Mutating a nanobody against an SIS domain-containing protein

The target is an SIS domain-containing protein from the Terrabacteria group.

Target sequence: MTSQRLREMLDEHLESAGMLANVFPAVEALGDAICEALGNGNQIITFGNGGSAAEAGHLAAELLGRAGREREPLAAIALNADAATVTAIANDYGYAEVFARQVRGLANAGDIVLGISTSGRSENVLRGLRAGHDAGAVTALLTGDAGTQGSDGVDHLVGVPSSSTSRIQELHLIVVHLLCEIVDAWAMDQGGASTRPRPKASAAAPSRPARSPSSAGRTSRSRTN

Starting nanobody, numbered sequentially along the chain: QVQLQESGGGLVQAGGSLRLSCAASGYTFSDLNFGWYRQAPGKEREFVAAINYNGMTGYADSVKGRFTISRDNAKNTVYLQMNSLKPEDTAVYYCAARNKDDEYKRYWGQGTQVTVSS

In silico complex, binder last:
């Protein structure tokens, strides 16, 4: 027996996925920034809540393991992975600080700090992104269409075309795989040689480079073209 | 309650064009997301095109480049411009709407027949 409700959920997915190409320029710009960071010896730090925490872990697993193509492991950390750290920070500093405190301890200038939040308004994600900005990292947010408002201050914003948490998370998984394809293609062009994680950050993080507009070609925030 | 009424269907020769309309009432039109779907006899309903409340559009691969969805918030109407029609486009076409803030309620029109003769 086919439920009308199950059919409606599938139809909503098809509608939203049919619009997803509209965000490909933003996905390409973020993918290019990730490749530049990895090529400079930097890392990807990612985090989110609930299903978005699982998607952060998925991205980190695809970079440290592999998505589909054989290549060297690439530096990535999902901040939800260590339950001892999460519970210690939540107990001592509050749940709003669980990502920001880890970012302050782990991020180097030039790292990618990537938050995943379907609403774009989760306080712990926003604080993690601010901590990344303050550390001189390139900041990115994966969100839904409602989260694209008031999200100034991130360097890369990918707002998938849905306002439903479930549909947004379905589309975010597609975006994770698209980012991994961009990274895999970059790694193959490098002959598989990727730079290991970066040198230790100084106590005074360098100022963040100005972000340049992306094109369809490969770009980085240090390249002009 | 959102009410949807499709119009503009009919018989057209292959290579021709039709424009479908979907008039919506019973809710704030600018807060609605819309889709066009079609169902040929003996087949499952399939997605054709969508437009969200922000005007972002998406299309099924089989209609890209031939069909254009649009909305006119002043007339509370969504359109599907169908060009370069093929016999395989023959179907009943349905307008569907959903409130952008209510993922569980979807509304359907009664459908309009499009027949493309070879």
């Amino acid at each position: 027996m086919t439920s009308q409700r199950l059919r409606e959920m599938l139809d909503e997915h098809l509608e939203s996925a049919g619009m997803l190409a509209n965000v490909f320029p933003a996905v390409e710009a973020l993918g290019d920034a990730i490749c530049e960071a990895l090529g400079n010896g930097n890392q990807i730090i990612t985090f989110g809540n609930g299903g978005s925490a699982a998607e952060a872990g998925h991205l980190a697993a695809e970079l440290l393991g592999r998505a589909g193509r054989e290549r060297e492991p690439l530096a990535a950390i999902a901040l939800n992975a260590d339950a001892a750290t999460v519970t210690a920070i939540a107990n001592d500093y509050g749940y709003a600080e669980v990502f920001a405190r880890q970012v302050r301890g782990l991020a180097n200038a030039g790292d990618i700090v990537l938050g995943i939040s379907t609403s774009g308004r989760s306080e712990n994600v926003l604080r993690g992104l601010r901590a990344g900005h303050d550390a001189g990292a390139v900041t990115a947010l994966l969100t839904g269409d409602a989260g694209t408002q008031g999200s100034d201050g991130v360097d890369h914003l990918v707002g998938v075309p849905s306002s439903s948490t479930s549909r947004i998370q379905e589309l975010h998984l597609i975006v994770v795989h698209l980012l991994c394809e961009i990274v895999d293609a970059w790694a193959m062009d490098q002959g598989g040689a990727s730079t290991r994680p970066r040198p230790k950050a100084s106590a005074a993080a360098p100022s963040r480079p100005a972000r340049s507009p992306s094109s369809a070609g490969r770009t980085s925030r240090s390249r002009t073209n | 309650q959102v009410q949807l009424q499709e119009s503009g269907g009919g018989l057209v020769q292959a290579g021709g064009s039709l424009r479908l309309s979907c008039a919506a009432s019973g809710y704030t039109f600018s807060d609605l997301n819309f889709g066009w779907y079609r169902q040929a006899p003996g087949k499952e309903r399939e997605f054709v095109a969508a437009i969200n409340y922000n005007g972002m559009t998406g299309y099924a691969d089989s209609v890209k480049g031939r069909f254009t969805i649009s909305r006119d918030n002043a007339k509370n109407t969504v359109y599907l411009q169908m060009n370069s029609l093929k016999p395989e486009d023959t179907a009943v076409y349905y307008c569907a709407a959903r409130n952008k803030d209510d993922e569980y309620k979807r509304y359907w029109g009664q459908g309009t027949q499009v027949t493309v003769s070879s």

Every structure and effect described here is a prediction, and none rests on a binding measurement.

1. What does serine in place of Gly58, in the nanobody's CDR2, do? Result: The mutation is predicted to stabilize the complex. Glycine only grazes the target's Gly18 and Met19, whereas serine rests against Glu15 and Gly18 and hydrogen-bonds to the Glu15 backbone. A small polar side chain seems to suit this stretch of target helix, even though the nanobody's Tyr37 and Thr57 lose some contacts. This mutant becomes the parent, the design that further mutations build on.

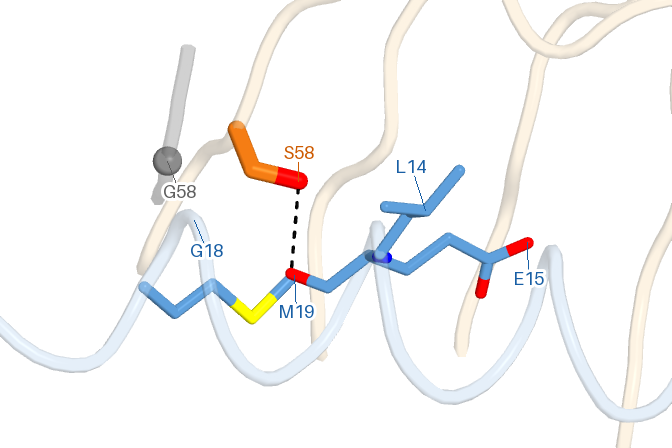
Serine in place of Gly58, with the old residue in gray, the new one in orange and the target's Leu14, Glu15, Gly18 and Met19 in blue. The close-ups each come from a single predicted structure, whose polar contacts are dashed; the text follows the consensus of the predictions, so the two can differ.

2. How does leucine in place of Asn52, also in CDR2, fare? Result: This mutant is much less likely to bind, by the model. Asparagine lies against the target's Met19, which might seem a natural partner for leucine, yet the mutant cannot be placed reliably on the target. Asparagine's shape or polar amide may matter, but there are no new contacts to confirm it. The parent stays.

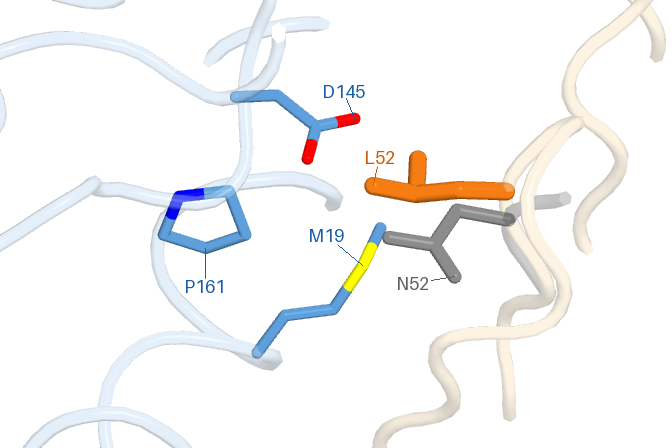
Leucine in place of Asn52, with the target's Met19, Asp145 and Pro161.

3. What about leucine in place of Glu103, in CDR3? Result: The change is predicted to be severely damaging, and is dropped. Glutamate touches and hydrogen-bonds to Ser164 in a target loop, while the leucine mutant has no dependable binding arrangement. A hydrophobic side chain may be a poor match for these polar surroundings.

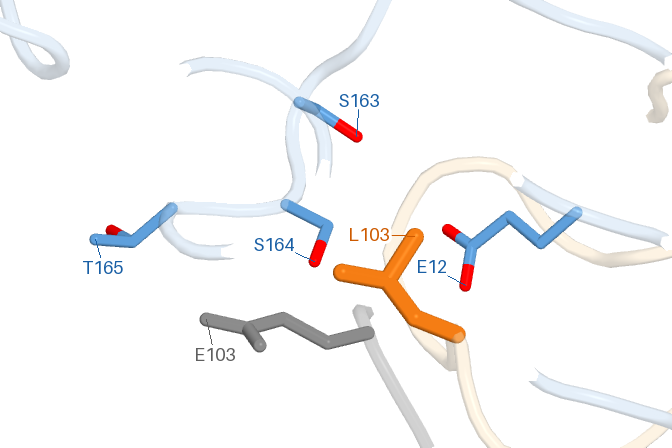
Leucine in place of Glu103, with the target's Glu12, Ser163, Ser164 and Thr165.

4. What happens with phenylalanine in place of Met56, in CDR2? Result: It is predicted to be tolerated, with no clear gain. The ring covers the same target residues as methionine: Met19, Asn22 and Pro161. Either hydrophobic side chain appears to serve on this largely nonpolar patch. Elsewhere, the nanobody's Glu103 loses its hydrogen bond to the target's Ser164. The parent is unchanged.

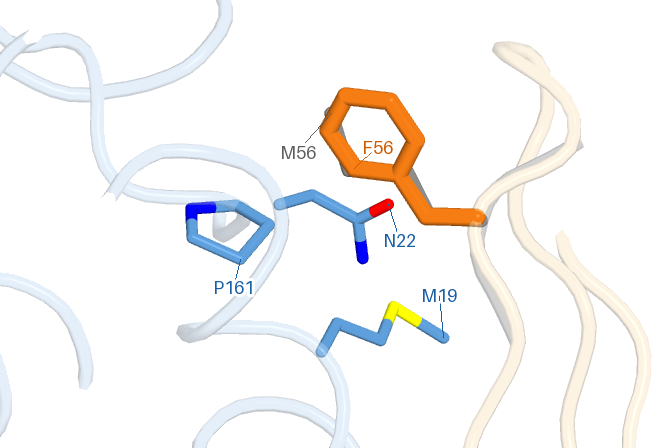
Phenylalanine in place of Met56, with the target's Met19, Asn22 and Pro161.

5. How do arginine in place of Thr57 and serine in place of Glu103 perform together? Result: The pair is computed to be about neutral, and is not kept. Like threonine, Arg57 only skims the target. Ser103 gives up the target's Ser164 and hydrogen-bonds to Glu12 instead. The nanobody's Asn54 also gains a hydrogen bond to Asp145, and its Arg98 a salt bridge and hydrogen bond to Glu8. These additions bring no net benefit, but the result suggests that position 103 can do without glutamate.

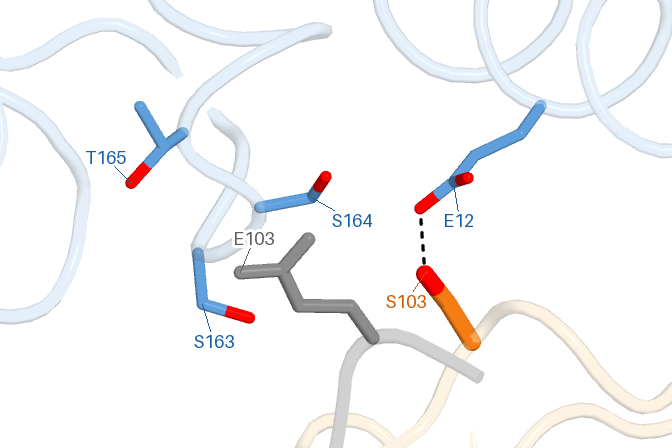
Serine in place of Glu103, with the target's Glu12, Ser163, Ser164 and Thr165.

6. What follows from glycine in place of Asn52 with tyrosine in place of Ser58? Result: The calculation strongly disfavors this mutant, so the parent stands. No trustworthy complex emerges. Glycine removes the side chain that meets the target's Met19, and tyrosine may be too bulky where serine sits close to Glu15 and Gly18. Either mutation could be responsible.

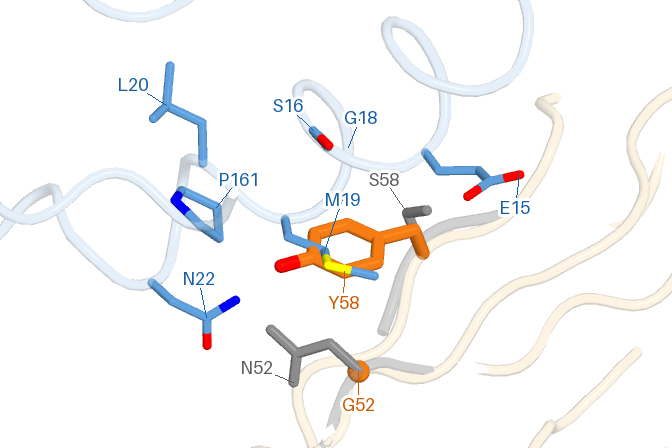
Tyrosine in place of Ser58 and glycine in place of Asn52, overlaid on the parent's pose, with the target's Glu15, Ser16, Gly18, Met19, Leu20, Asn22 and Pro161.

7. What is the effect of asparagine in place of Ser58 plus glutamate in place of Tyr104, in CDR3? Result: Together they are predicted to destabilize the complex, and both are discarded. Asn58 keeps serine's hydrogen bond to the target's Glu15 backbone, adds one to the Leu14 backbone, and shifts its packing from Glu15 and Gly18 to Gly18 and Met19. Glu104, like tyrosine, brushes the target's Arg5, but also approaches Glu8. The nanobody's Arg106 gains a salt bridge to Asp11. The contacts do not readily explain the loss, though another negative charge near an acidic helix could contribute.

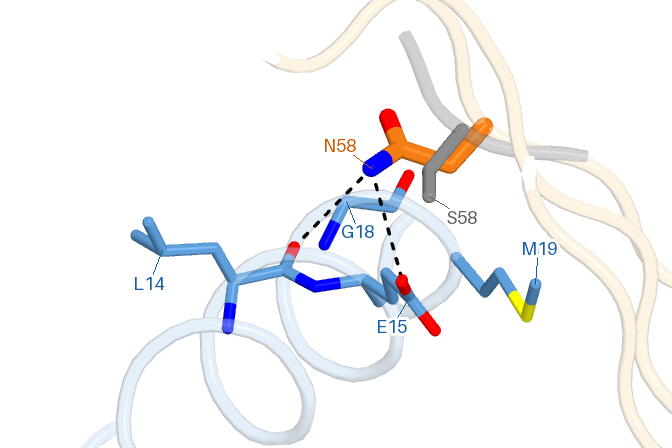
Asparagine in place of Ser58, with the target's Leu14, Glu15, Gly18 and Met19.

8. What comes of lysine in place of Asn54, in CDR2, alongside phenylalanine in place of Met56? Result: The combination is computed to be favorable. Asparagine hardly reaches the target's Asp145, but the longer, positively charged lysine forms a salt bridge with it, and the nanobody's Tyr53 adds a hydrogen bond to the same aspartate. Phe56 retains methionine's contacts with Met19, Asn22 and Pro161. Since phenylalanine alone made little difference in mutant 4, lysine is the likelier source of the gain. Both mutations enter the parent.

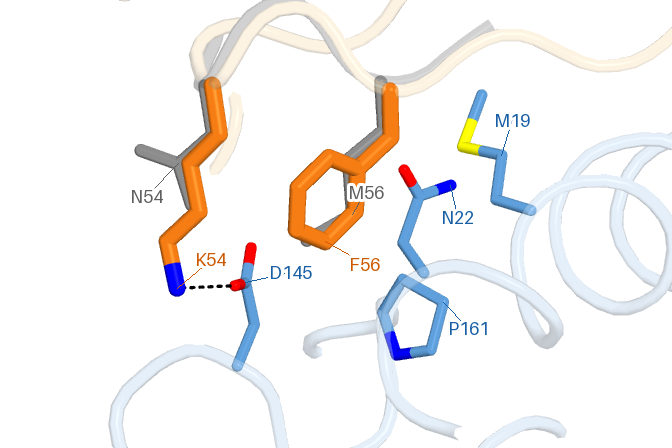
Phenylalanine in place of Met56 and lysine in place of Asn54, with the target's Met19, Asn22, Asp145 and Pro161.

9. How does the model treat phenylalanine in place of Ile51 with tyrosine in place of Phe56, both in CDR2? Result: This mutant is less likely to bind, by the model, and is set aside. Position 51 has only glancing contact with the target's Met19 either way, and Tyr56 still covers Met19, Asn22 and Pro161. The nanobody's Tyr53 loses its hydrogen bond to Asp145. The added hydroxyl may suit the patch poorly, or the larger residue at 51 may disturb the loop; this pair cannot separate the two.

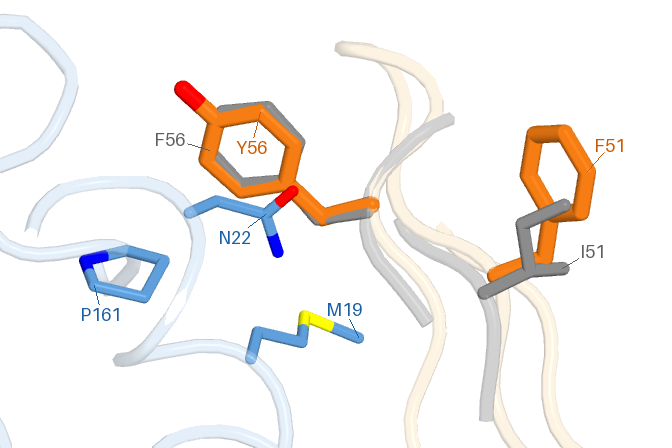
Tyrosine in place of Phe56 and phenylalanine in place of Ile51, with the target's Met19, Asn22 and Pro161.

10. What does glutamate in place of Arg106, in CDR3, do? Result: The mutation is computed to be highly unfavorable, leaving the parent as it is. Arginine forms a salt bridge with the target's Glu15, and with glutamate the model finds no convincing way to dock the nanobody. Reversing the charge probably turns attraction to the acidic helix into repulsion.

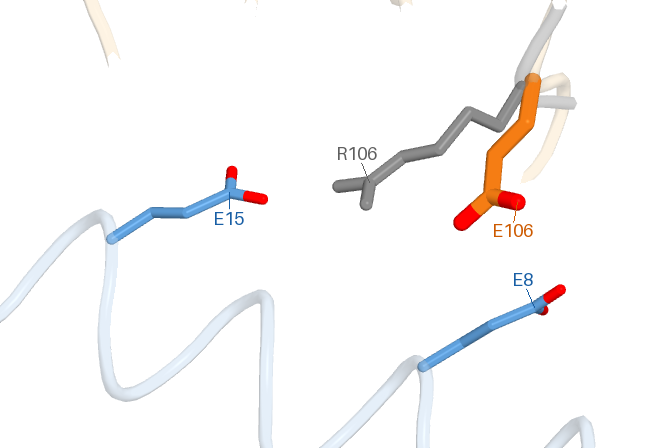
Glutamate in place of Arg106, overlaid on the parent's pose, with the target's Glu8 and Glu15.

11. And aspartate in place of Glu103? Result: The swap is predicted to be tolerated, without an advantage, and is not adopted. The shorter acid still touches the target's Ser164 but no longer hydrogen-bonds to it, and the bond from the nanobody's Tyr53 to Asp145 also goes. Neither bond looks essential. Taken with the serine and leucine mutants, this suggests that polarity matters more at 103 than any particular contact.

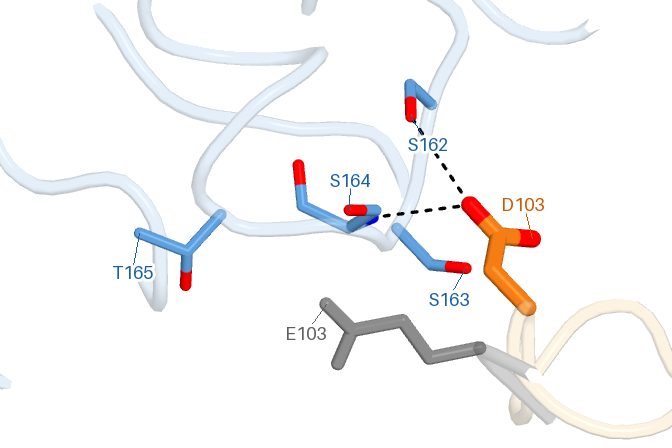
Aspartate in place of Glu103, with the target's Ser162, Ser163, Ser164 and Thr165.

12. What happens with glutamine in place of Phe56? Result: It is predicted to destabilize the complex greatly, so phenylalanine stays. Glutamine keeps contact with the target's Asn22 but loses Met19 and Pro161, the nonpolar members of the patch. The salt bridge from the nanobody's Arg98 to the target's Glu12 disappears too. Glutamine is similar in size to methionine, which serves well here, so hydrophobic character is probably what is missing.

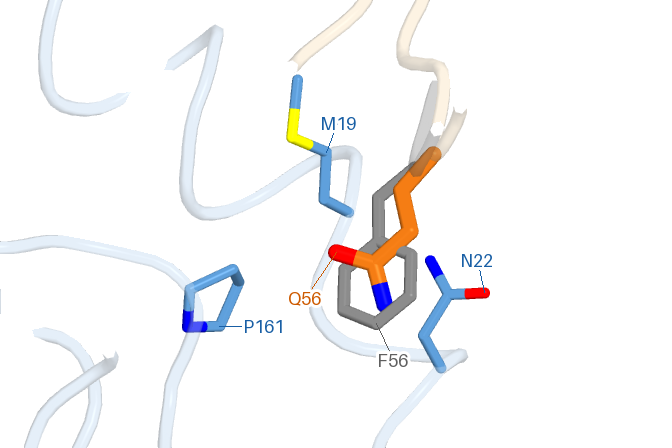
Glutamine in place of Phe56, with the target's Met19, Asn22 and Pro161.

13. How do lysine in place of Asn52 and phenylalanine in place of Thr57 fare? Result: The pair is heavily disfavored by the calculation, and neither is kept. In the parent, Asn52 leans on the target's Met19 and Thr57 lightly touches Gly18, Met19 and Asn22; the mutant yields no credible complex. Suspicion falls on position 52, since every mutant altering it has fared this way, though phenylalanine may share the blame.

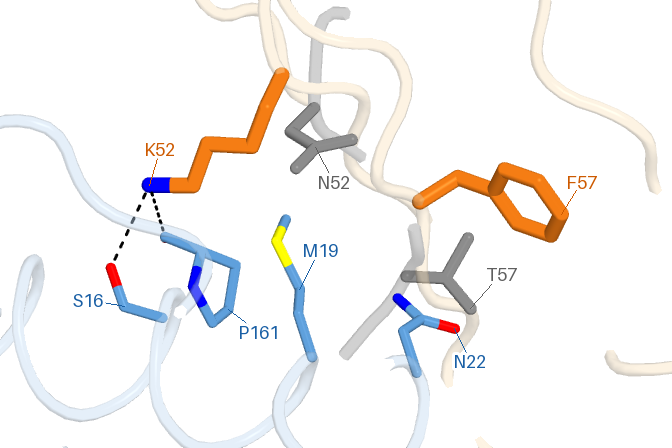
Lysine in place of Asn52 and phenylalanine in place of Thr57, with the target's Ser16, Met19, Asn22 and Pro161.

14. What is the effect of proline in place of Tyr104? Result: The mutation is predicted to be advantageous, and joins the parent. Tyrosine lies against the target's Arg5, whereas proline makes no lasting target contact, and the nanobody's Tyr53 loses its hydrogen bond to Asp145. The contacts therefore do not account for the gain. One possibility is that proline's restricted backbone holds CDR3 in a useful shape.

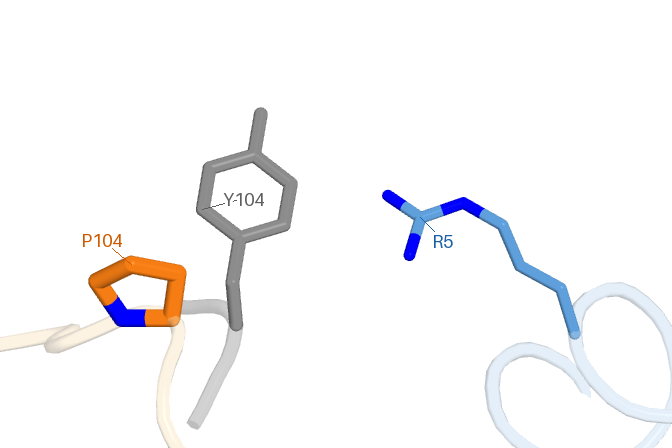
Proline in place of Tyr104, with the target's Arg5.

Mutant 14 is the best design overall, carrying Lys54, Phe56, Ser58 and Pro104. It is much more likely to bind than the starting nanobody, by the model, although confidence in the predicted interface is only moderate.

Final sequence: QVQLQESGGGLVQAGGSLRLSCAASGYTFSDLNFGWYRQAPGKEREFVAAINYKGFTSYADSVKGRFTISRDNAKNTVYLQMNSLKPEDTAVYYCAARNKDDEPKRYWGQGTQVTVSS

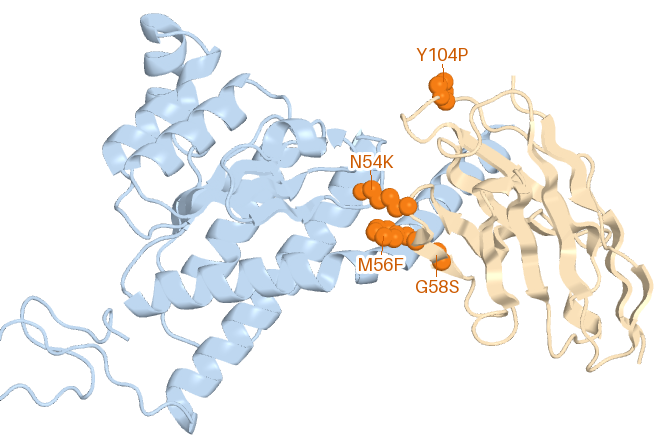
The whole final complex, with the target in pale blue, the nanobody in pale orange and side chains that differ from the start as orange spheres.

What does this target want from a binder? The predictions favor positive charges facing its acidic residues: the nanobody's Arg106 at Glu15, Arg98 at Glu12 and Lys54 at Asp145. In CDR2, they favor phenylalanine or methionine at 56 over the target's Met19 and Pro161, asparagine at 52 beside Met19, and a small serine at 58 bonding to the helix backbone. In CDR3, they favor a polar residue at 103 and proline at 104, while the backbones of Lys100 and Asp102 hydrogen-bond to the target's Ser163. The framework contributes too, though it is untested by mutation: Tyr37 and Phe47 meet the target's Glu15, and Glu44 pairs with its Arg7.

The predictions argue against a negative charge at 106, glutamine at 56, leucine at 103 and replacing Asn52. Larger residues at 58 also look risky, although they appear only alongside other mutations.